Changing a nanobody against a bacterial acylphosphatase

The target is a bacterial acylphosphatase, a small enzyme that hydrolyzes acyl phosphates. The site is made mostly of loops, with parts of a helix and a strand, and mixes aromatic side chains with positively charged ones.

Target sequence: MKIRAHIFVEGFVQRVGFRWWCLREAEKTGITGWVRNLLDGRAEAVFEGSKDKLEEMLEKCREGSWAAKPTHIDSIWEQPTGEFDSFKILPSE

Starting nanobody: QVQLQESGGGLVQAGGSLRLSCAASGRINGNYSMAWFRQTPGKEREFVAAIDWLTGRTLYADSVKGRLTISRGNAKNTVSLQMNVLKPDDTAVYYCAALLETDETDEQYWGQGTQVTVSS

Computed backbone of the complex, before any changes:
Amino acid sequence: MKIRAHIFVEGFVQRVGFRWWCLREAEKTGITGWVRNLLDGRAEAVFEGSKDKLEEMLEKCREGSWAAKPTHIDSIWEQPTGEFDSFKILPSE
Amino acid sequence: QVQLQESGGGLVQAGGSLRLSCAASGRINGNYSMAWFRQTPGKEREFVAAIDWLTGRTLYADSVKGRLTISRGNAKNTVSLQMNVLKPDDTAVYYCAALLETDETDEQYWGQGTQVTVSS
């Protein structure tokens, strides 16, 4: 069963490898979607995938990686669309 | 393309202080972060502290907060790690790292490391 999460990540998450970690982790687990930096300093992502893998991904996002230290994650659960065939980094906005 | 050189390591008594420095050279833009990691034999590299060059924002591992301070150095593209009240557990090779991250790439650079030894 596929599920979809739209998340906003606060913390020390820009210029610390967070987006590229997301890309590599999504490729390992088969999660599709995207991640981008926002001008306000947050990161924004959409993850689509199996429930187990997506929940795992979110837990890893909370833990952080390299020098990334998320402090708060807002999660919005959405209906999966099937629109993504890969995981991508989108232009910063 | 970017080279990092650490300095300032050495032997110090417990409770003492050291100041590490890291100089970055080569092709650097203003959108990067610098960090210190440390490693003891048999363990993975451990995050110590980071600074976002654009904003000056800093972050510390819980184990070092209040004792270690990362800051921009006076020289261009340098970072310092002021280490106070050192403990034997702080003994490690300290690595400087830089991340030049864009929407299209991430480029991680690592120094060769500098040994810090804290004796009891």

Residues are numbered sequentially along each chain, without an antibody numbering scheme. Each mutant is compared with the parent sequence, meaning the best design so far. All structures and binding effects here are model predictions, and experiments might show something different.

In the binder's CDR2 loop, Leu59 rests against the target's Phe12 and Lys69, while Leu99 in CDR3 meets the target's Val16 and Trp66. Does glutamate in place of Leu59, with glutamine in place of Leu99, make the binder less effective?

Prediction: No, more effective, and both changes enter the parent sequence. Both positions keep their partners. Glu59 adds a salt bridge to Lys69, Gln99 reaches the target's Gly17, and the binder's Ala50 and Asp52 settle against Phe12. Polar side chains seem to suit these spots, though either change could be responsible.

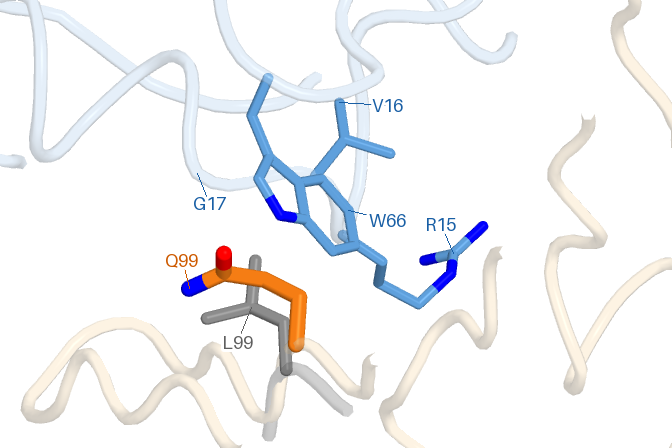
Glutamine in place of Leu99 near target Arg15, Val16, Gly17 and Trp66, with the old side chain gray, the new one orange and target residues blue. In every panel, a dashed line is a polar contact in that particular model; the text follows the consensus of the predictions, so the two can differ.

The binder's Ala50 and Asp52 both touch the target's Phe12, and Asp52 forms a salt bridge with its Arg15. Does leucine in place of Ala50, with glutamate in place of Asp52, tighten or loosen the modelled complex?

Prediction: It loosens it greatly, and the model finds no reliable placement for the binder. The charge is preserved but both side chains grow, so crowding near Phe12 is plausible.

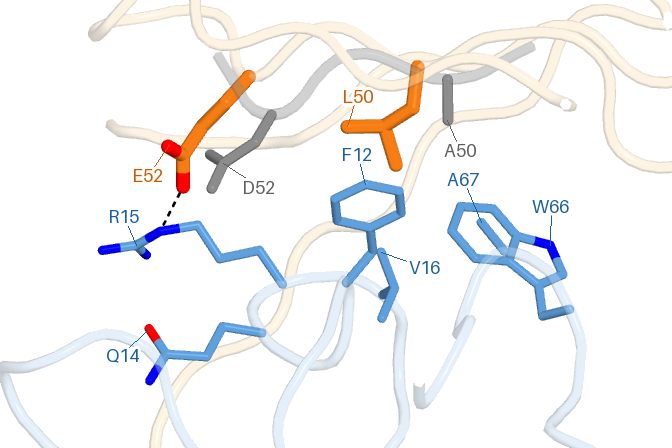
Leucine in place of Ala50 and glutamate in place of Asp52, near target Phe12 and Arg15.

In CDR1, Ala35 touches the target's Trp66. In CDR2, Arg57 lies against the target's Phe12 and hydrogen-bonds to its Gly11 backbone. Tyrosine in place of Ala35, with lysine in place of Arg57, would impair recognition: true?

Prediction: True, recognition suffers. Lys57 keeps the arginine's contacts, and Tyr35 reaches the target's Phe12, Trp66 and Ala67, but the binder's Glu59 loses its salt bridge. The bulky ring may gain its contacts by displacing others.

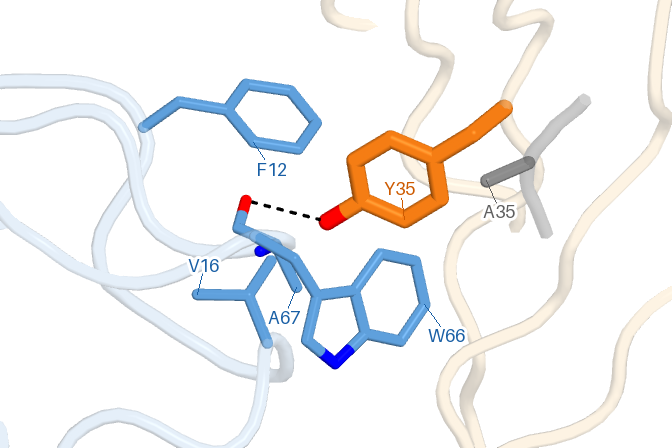
Tyrosine in place of Ala35, near target Phe12, Trp66 and Ala67.

Asp103 in CDR3 forms a salt bridge with the target's Arg19 and hydrogen bonds with its Ser92. Should glycine in place of Asp103 be considered a gain-of-binding change?

Prediction: No, it loses binding heavily, and no dependable complex emerges. Glycine removes the carboxylate and adds flexibility, probably leaving this part of the loop unanchored.

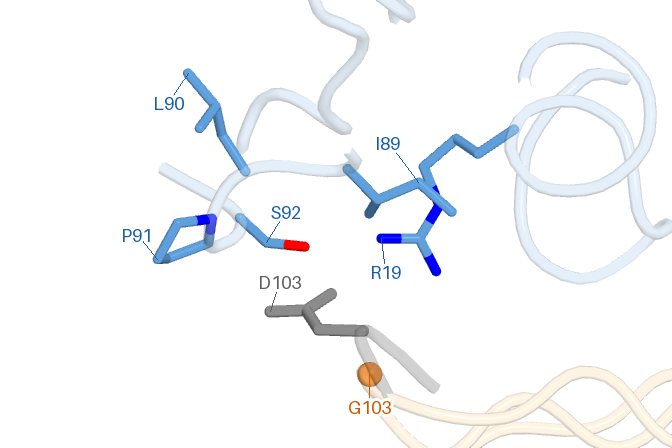
Glycine in place of Asp103, laid onto the parent's pose near target Arg19 and Ser92.

Next to Asp103 and its salt bridge, the binder's Glu104 only grazes the target's Trp20. Suppose we put asparagine in place of Asp103 and leucine in place of Glu104. Would this be a poorer binder?

Prediction: Yes, a much poorer one. Asn103 still hydrogen-bonds to the target's Ser92, and Leu104 finds its Leu90 and Pro91, but the salt bridge from position 103 to Arg19 is gone. Removing negative charge beside an arginine is a likely cause.

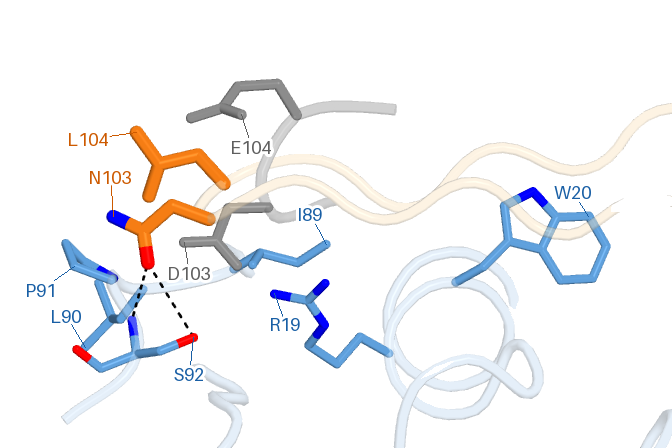
Asparagine in place of Asp103 and leucine in place of Glu104, near target Arg19, Leu90, Pro91 and Ser92.

Tyr32 in CDR1 brushes the target's Arg15, and Thr102 in CDR3 uses its backbone to hydrogen-bond with the target's Arg19 and Trp20. Should I prioritize a mutant with phenylalanine in place of Tyr32 and aspartate in place of Thr102?

Prediction: Yes, binding rises, and both changes join the parent sequence. The contacts stay the same and so offer no explanation. Extra negative charge near Arg19 may help.

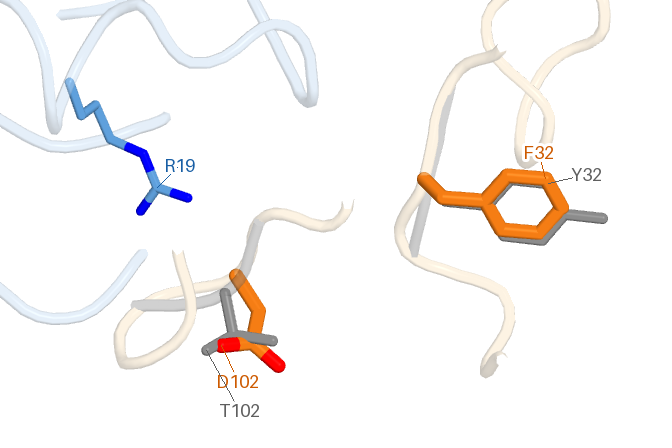
Aspartate in place of Thr102 and phenylalanine in place of Tyr32, with target Arg19.

The binder's Ile51 has only glancing contact with the target's Phe12, while the backbone of Thr105 hydrogen-bonds to the target's Trp20. Does arginine in place of both Ile51 and Thr105 make the binder less effective?

Prediction: Yes, less effective, although the contacts are unchanged. Added positive charge may be unwelcome at a site already rich in arginine.

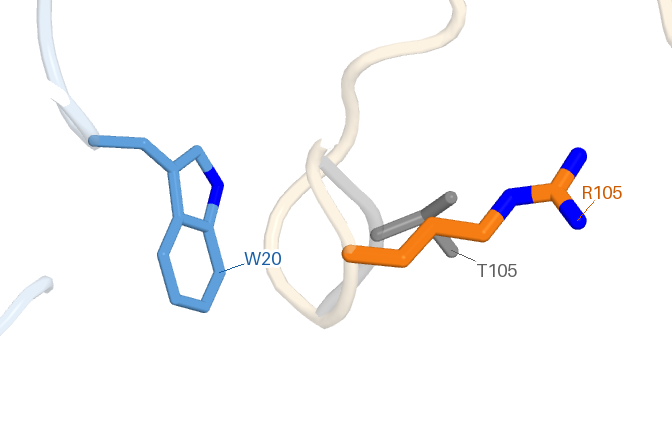
Arginine in place of Thr105, near target Trp20.

Gly30 in CDR1 has no lasting contact with the target, whereas Gln108 in CDR3 leans on the target's Trp66. Does leucine in place of Gly30, with alanine in place of Gln108, tighten or loosen the modelled complex?

Prediction: It loosens it sharply, leaving the binder's position uncertain. Alanine may uncover Trp66, or CDR1 may need glycine's flexibility to keep its shape.

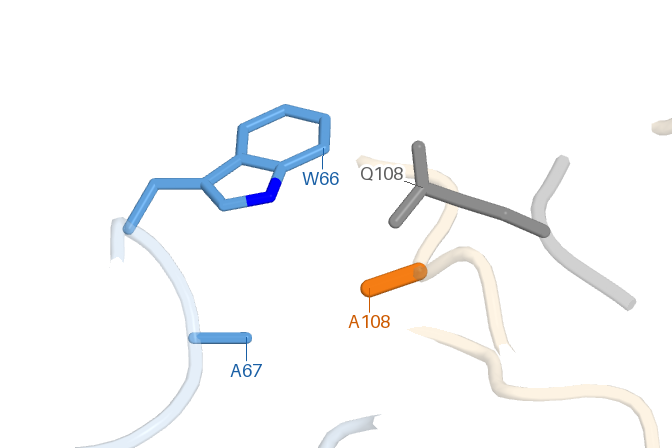
Alanine in place of Gln108, near target Trp66 and Ala67.

The binder's Asp52 pairs with the target's Arg15 and touches its Phe12, which the binder's Thr58 just skims. Asparagine in place of Asp52, with serine in place of Thr58, would impair recognition: true?

Prediction: True, and severely. Ser58 still skims Phe12. Asn52 keeps Phe12 and hydrogen-bonds to the target's Gln14 backbone, but gives up Arg15. A neutral amide seems a poor substitute for the charge.

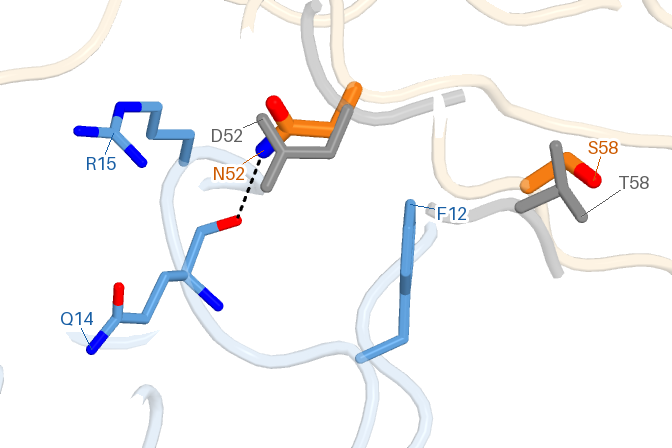
Asparagine in place of Asp52 and serine in place of Thr58, near target Phe12, Gln14 and Arg15.

In CDR1, Phe32 lightly touches the target's Arg15, and Ser33 hydrogen-bonds to that arginine's backbone. Is valine in place of Phe32, with glycine in place of Ser33, a gain-of-binding combination?

Prediction: No, it loses a great deal of binding. Gly33 bonds to Arg15 through its own backbone, but in CDR3, Glu101 loses the target's Gly17 and Asp102 its Arg19. The larger CDR1 side chains may help brace that neighboring loop.

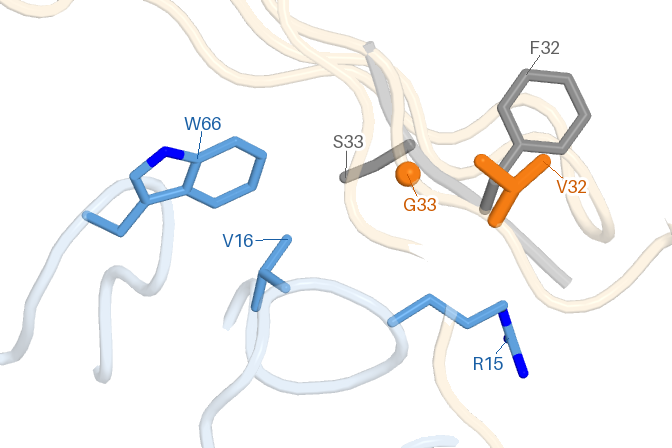
Glycine in place of Ser33 and valine in place of Phe32, near target Arg15, Val16 and Trp66.

In CDR3, Ala97 touches the target's Trp66. Glu101 hydrogen-bonds to the target backbone at Arg15, Val16 and Gly17, lies against Trp20 and forms a salt bridge with Arg19. Suppose we put glycine in place of Ala97 and isoleucine in place of Glu101. Would this be a poorer binder?

Prediction: Yes, far poorer, with no convincing docked arrangement. Backbone amides and an arginine make a natural home for a carboxylate, and isoleucine's side chain can satisfy neither. The glycine may add to the damage.

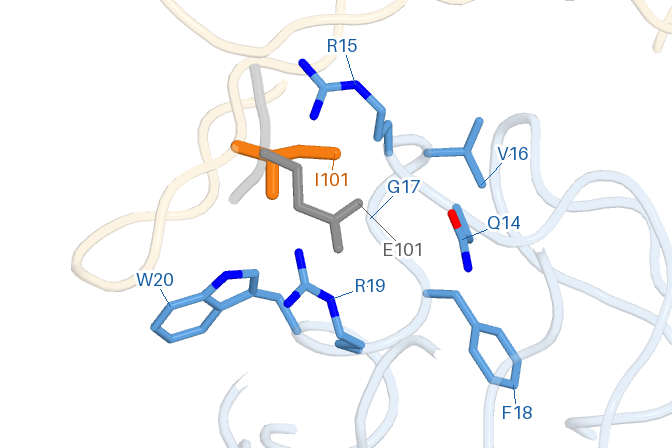
Isoleucine in place of Glu101, near target Arg15, Val16, Gly17, Arg19 and Trp20.

The binder's Gln99 touches the target's Val16, Gly17 and Trp66, close to where Glu101 grips the target backbone. Should I prioritize a mutant with leucine in place of Gln99 and aspartate in place of Glu101?

Prediction: No, binding falls steeply. Asp101 keeps the backbone bonds and salt bridge but loses the target's Trp20, Leu99 loses Gly17, and the binder's Asp103 lets go of the target's Ser92 backbone. The shorter acid may pull the loop out of position.

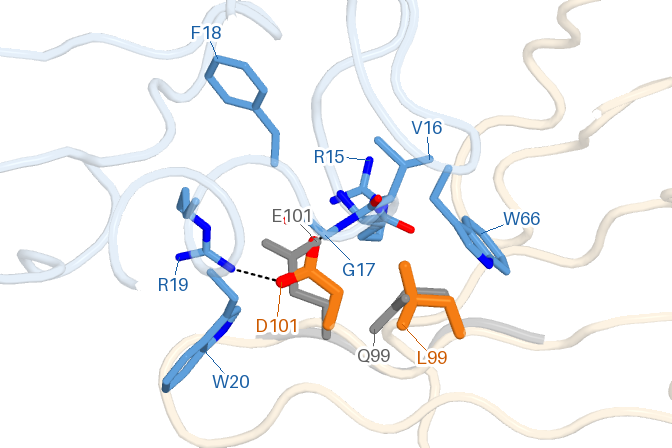
Aspartate in place of Glu101 and leucine in place of Gln99, near target Gly17, Arg19, Trp20 and Trp66.

The binder's Asp52 sits against the target's Phe12 and Arg15. Does alanine in place of Asp52, with nothing else changed, make the binder less effective?

Prediction: Yes, much less effective. Ala52 still touches Phe12, but the salt bridge disappears and the binder's Leu54 also loses Arg15. This lone change shows that the model depends on the aspartate, probably to hold that arginine in place.

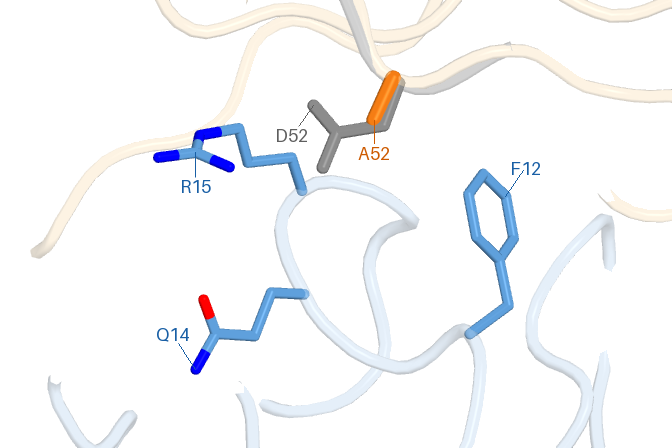
Alanine in place of Asp52, near target Phe12, Gln14 and Arg15.

The binder's Asp103 links the target's Arg19 and Ser92 and now rests against its Pro91. Does glutamate in place of Asp103 tighten or loosen the modelled complex?

Prediction: It tightens it, and this mutant becomes the parent sequence. Glu103 keeps Arg19 and Ser92 and trades Pro91 for the target's Ile89, although the binder's Asp102 loses its backbone bond to Arg19. The same charge with a longer reach seems to fit more comfortably.

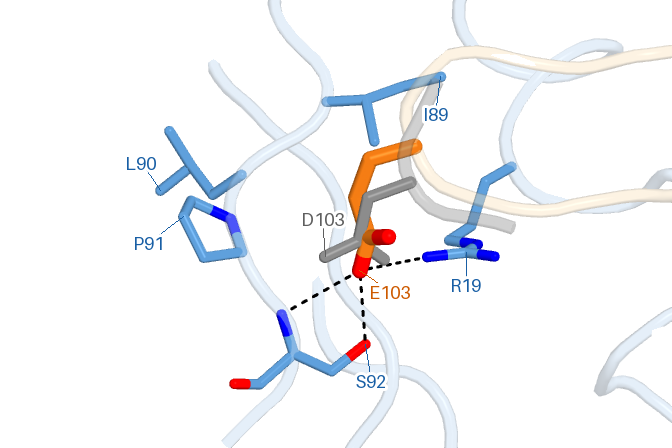
Glutamate in place of Asp103, near target Arg19, Ile89, Pro91 and Ser92.

The binder's Asp102 has a backbone bond to the target's Trp20, and Glu103 engages the target's Arg19, Ile89 and Ser92. Threonine in place of Asp102, with aspartate in place of Glu103, would impair recognition: true?

Prediction: True, it is impaired. These starting residues restore the backbone bond from position 102 to Arg19 and the contact with the target's Pro91. Charge and reach apparently count for more.

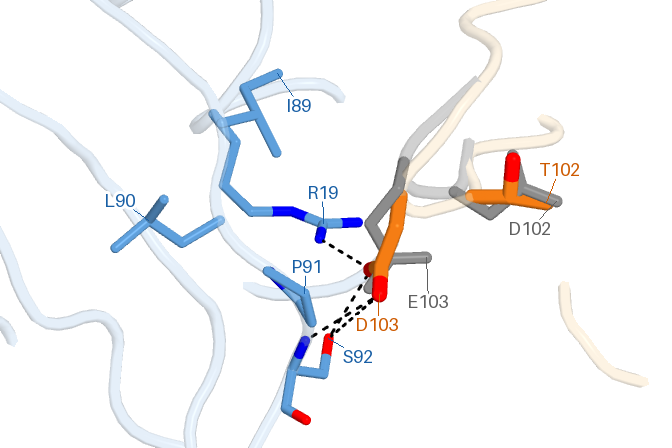
Aspartate in place of Glu103 and threonine in place of Asp102, near target Arg19, Ile89, Pro91 and Ser92.

The binder's Phe32 grazes the target's Arg15, while Glu59 touches the target's Phe12 and pairs with its Lys69. Should tyrosine in place of Phe32, with leucine in place of Glu59, count as a gain of binding?

Prediction: No, binding is about the same, and the parent sequence stays. Leu59 touches both partners without a salt bridge, and the binder's Tyr60 and Asp62 lose their bonds to Lys69. Unless the changes offset each other, those bonds add little, hinting that Gln99 and Asp102 mattered more in the earlier paired gains.

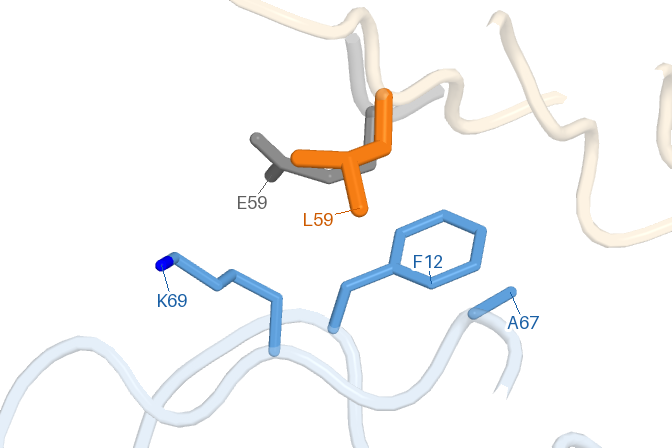
Leucine in place of Glu59, near target Phe12, Ala67 and Lys69.

With Glu103 present, the binder's Gln99 still meets the target's Val16, Gly17 and Trp66, and Glu101 still spans the target's Arg15 to Trp20. Suppose we put leucine in place of Gln99 and aspartate in place of Glu101 in this parent. Would it be a poorer binder?

Prediction: Yes, far poorer again. Asp101 keeps its backbone bonds and salt bridge, but neither new side chain rests against Gly17, and Asp101 misses Trp20. Length seems to matter at position 101, though the leucine may share the blame.

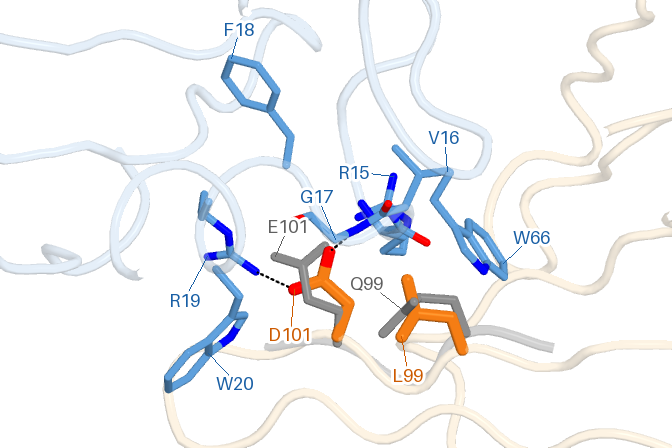
Aspartate in place of Glu101 and leucine in place of Gln99, near target Val16, Gly17, Arg19 and Trp20.

The binder's Ala35 sits against the target's Trp66, and Ile51 is at the fringe of the target's Phe12. Should I prioritize a mutant with proline in place of Ala35 and leucine in place of Ile51?

Prediction: No, binding falls. Pro35 adds contact with the target's Ala67, but the binder's salt bridges to Lys69 vanish and Gln99 slips off the target's Gly17. Proline lacks a backbone amide hydrogen and may distort the strand beneath the interface.

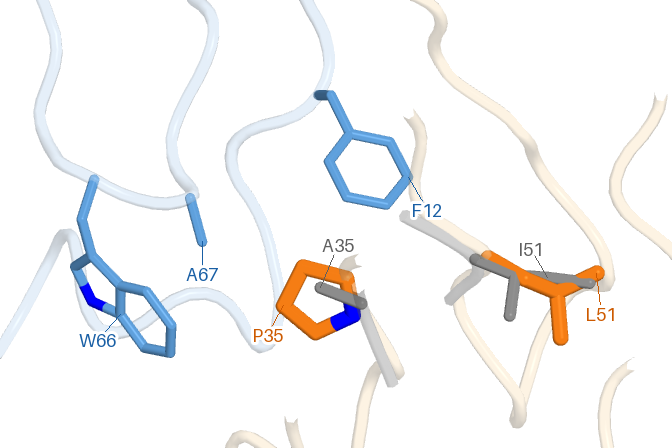
Proline in place of Ala35 and leucine in place of Ile51, near target Phe12, Trp66 and Ala67.

The binder's Asp52 holds the target's Arg15, and Gln99 touches the target's Val16, Gly17 and Trp66. Does alanine in place of Asp52, with leucine in place of Gln99, make the binder less effective?

Prediction: Yes, drastically so, and the model cannot settle on a complex. Ala52 was already costly alone, so losing the Arg15 salt bridge probably explains much of this.

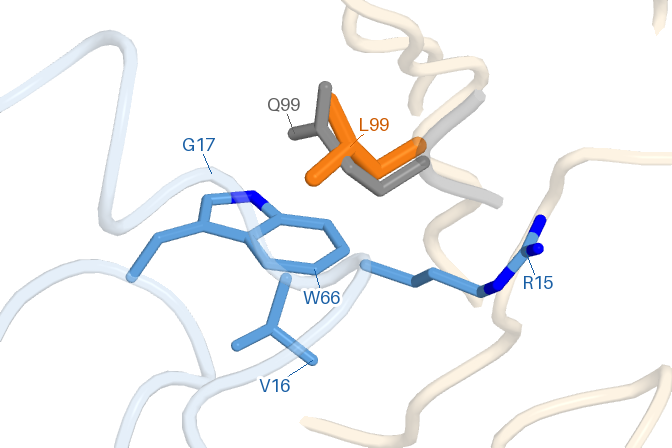
Leucine in place of Gln99, near target Arg15, Val16, Gly17 and Trp66.

The best design overall carries Phe32, Glu59, Gln99, Asp102 and Glu103. It is predicted to bind far better than the starting nanobody, and the model is confident about its interface.

Final nanobody: QVQLQESGGGLVQAGGSLRLSCAASGRINGNFSMAWFRQTPGKEREFVAAIDWLTGRTEYADSVKGRLTISRGNAKNTVSLQMNVLKPDDTAVYYCAAQLEDEETDEQYWGQGTQVTVSS

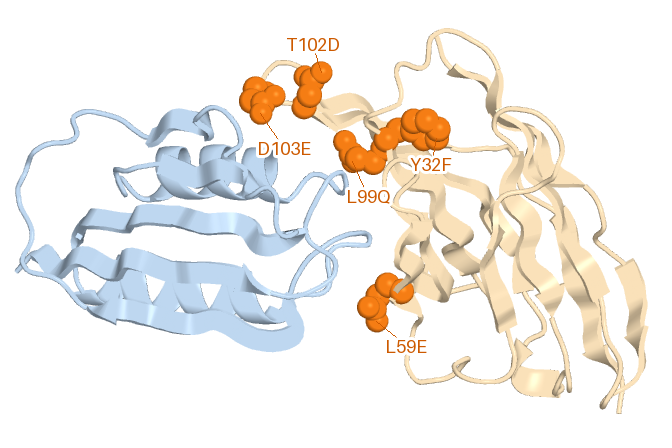
The whole final complex, with the target pale blue, the binder pale orange and side chains that differ from the start shown as orange spheres.

For this target, the predictions favor well-placed acids of particular lengths. The binder's Asp52 holds the target's Arg15, Glu101 meets the Arg15 to Gly17 backbone and Arg19, and Glu103 links Arg19 with Ser92. Single changes support positions 52 and 103, while the case for 101 rests on paired changes. Gln99 and Asp102 appear worth keeping, whereas positions 32 and 59 seem to allow some choice.

Around the target's Phe12 and Trp66, the predictions favor small binder residues at 35, 50 and 97, with Ser33 and Gln108 retained, though these too were changed only in pairs. They argue against neutralizing the key acids, shortening Glu101, adding positive charge, or putting bulk or proline beside the target's aromatic rings.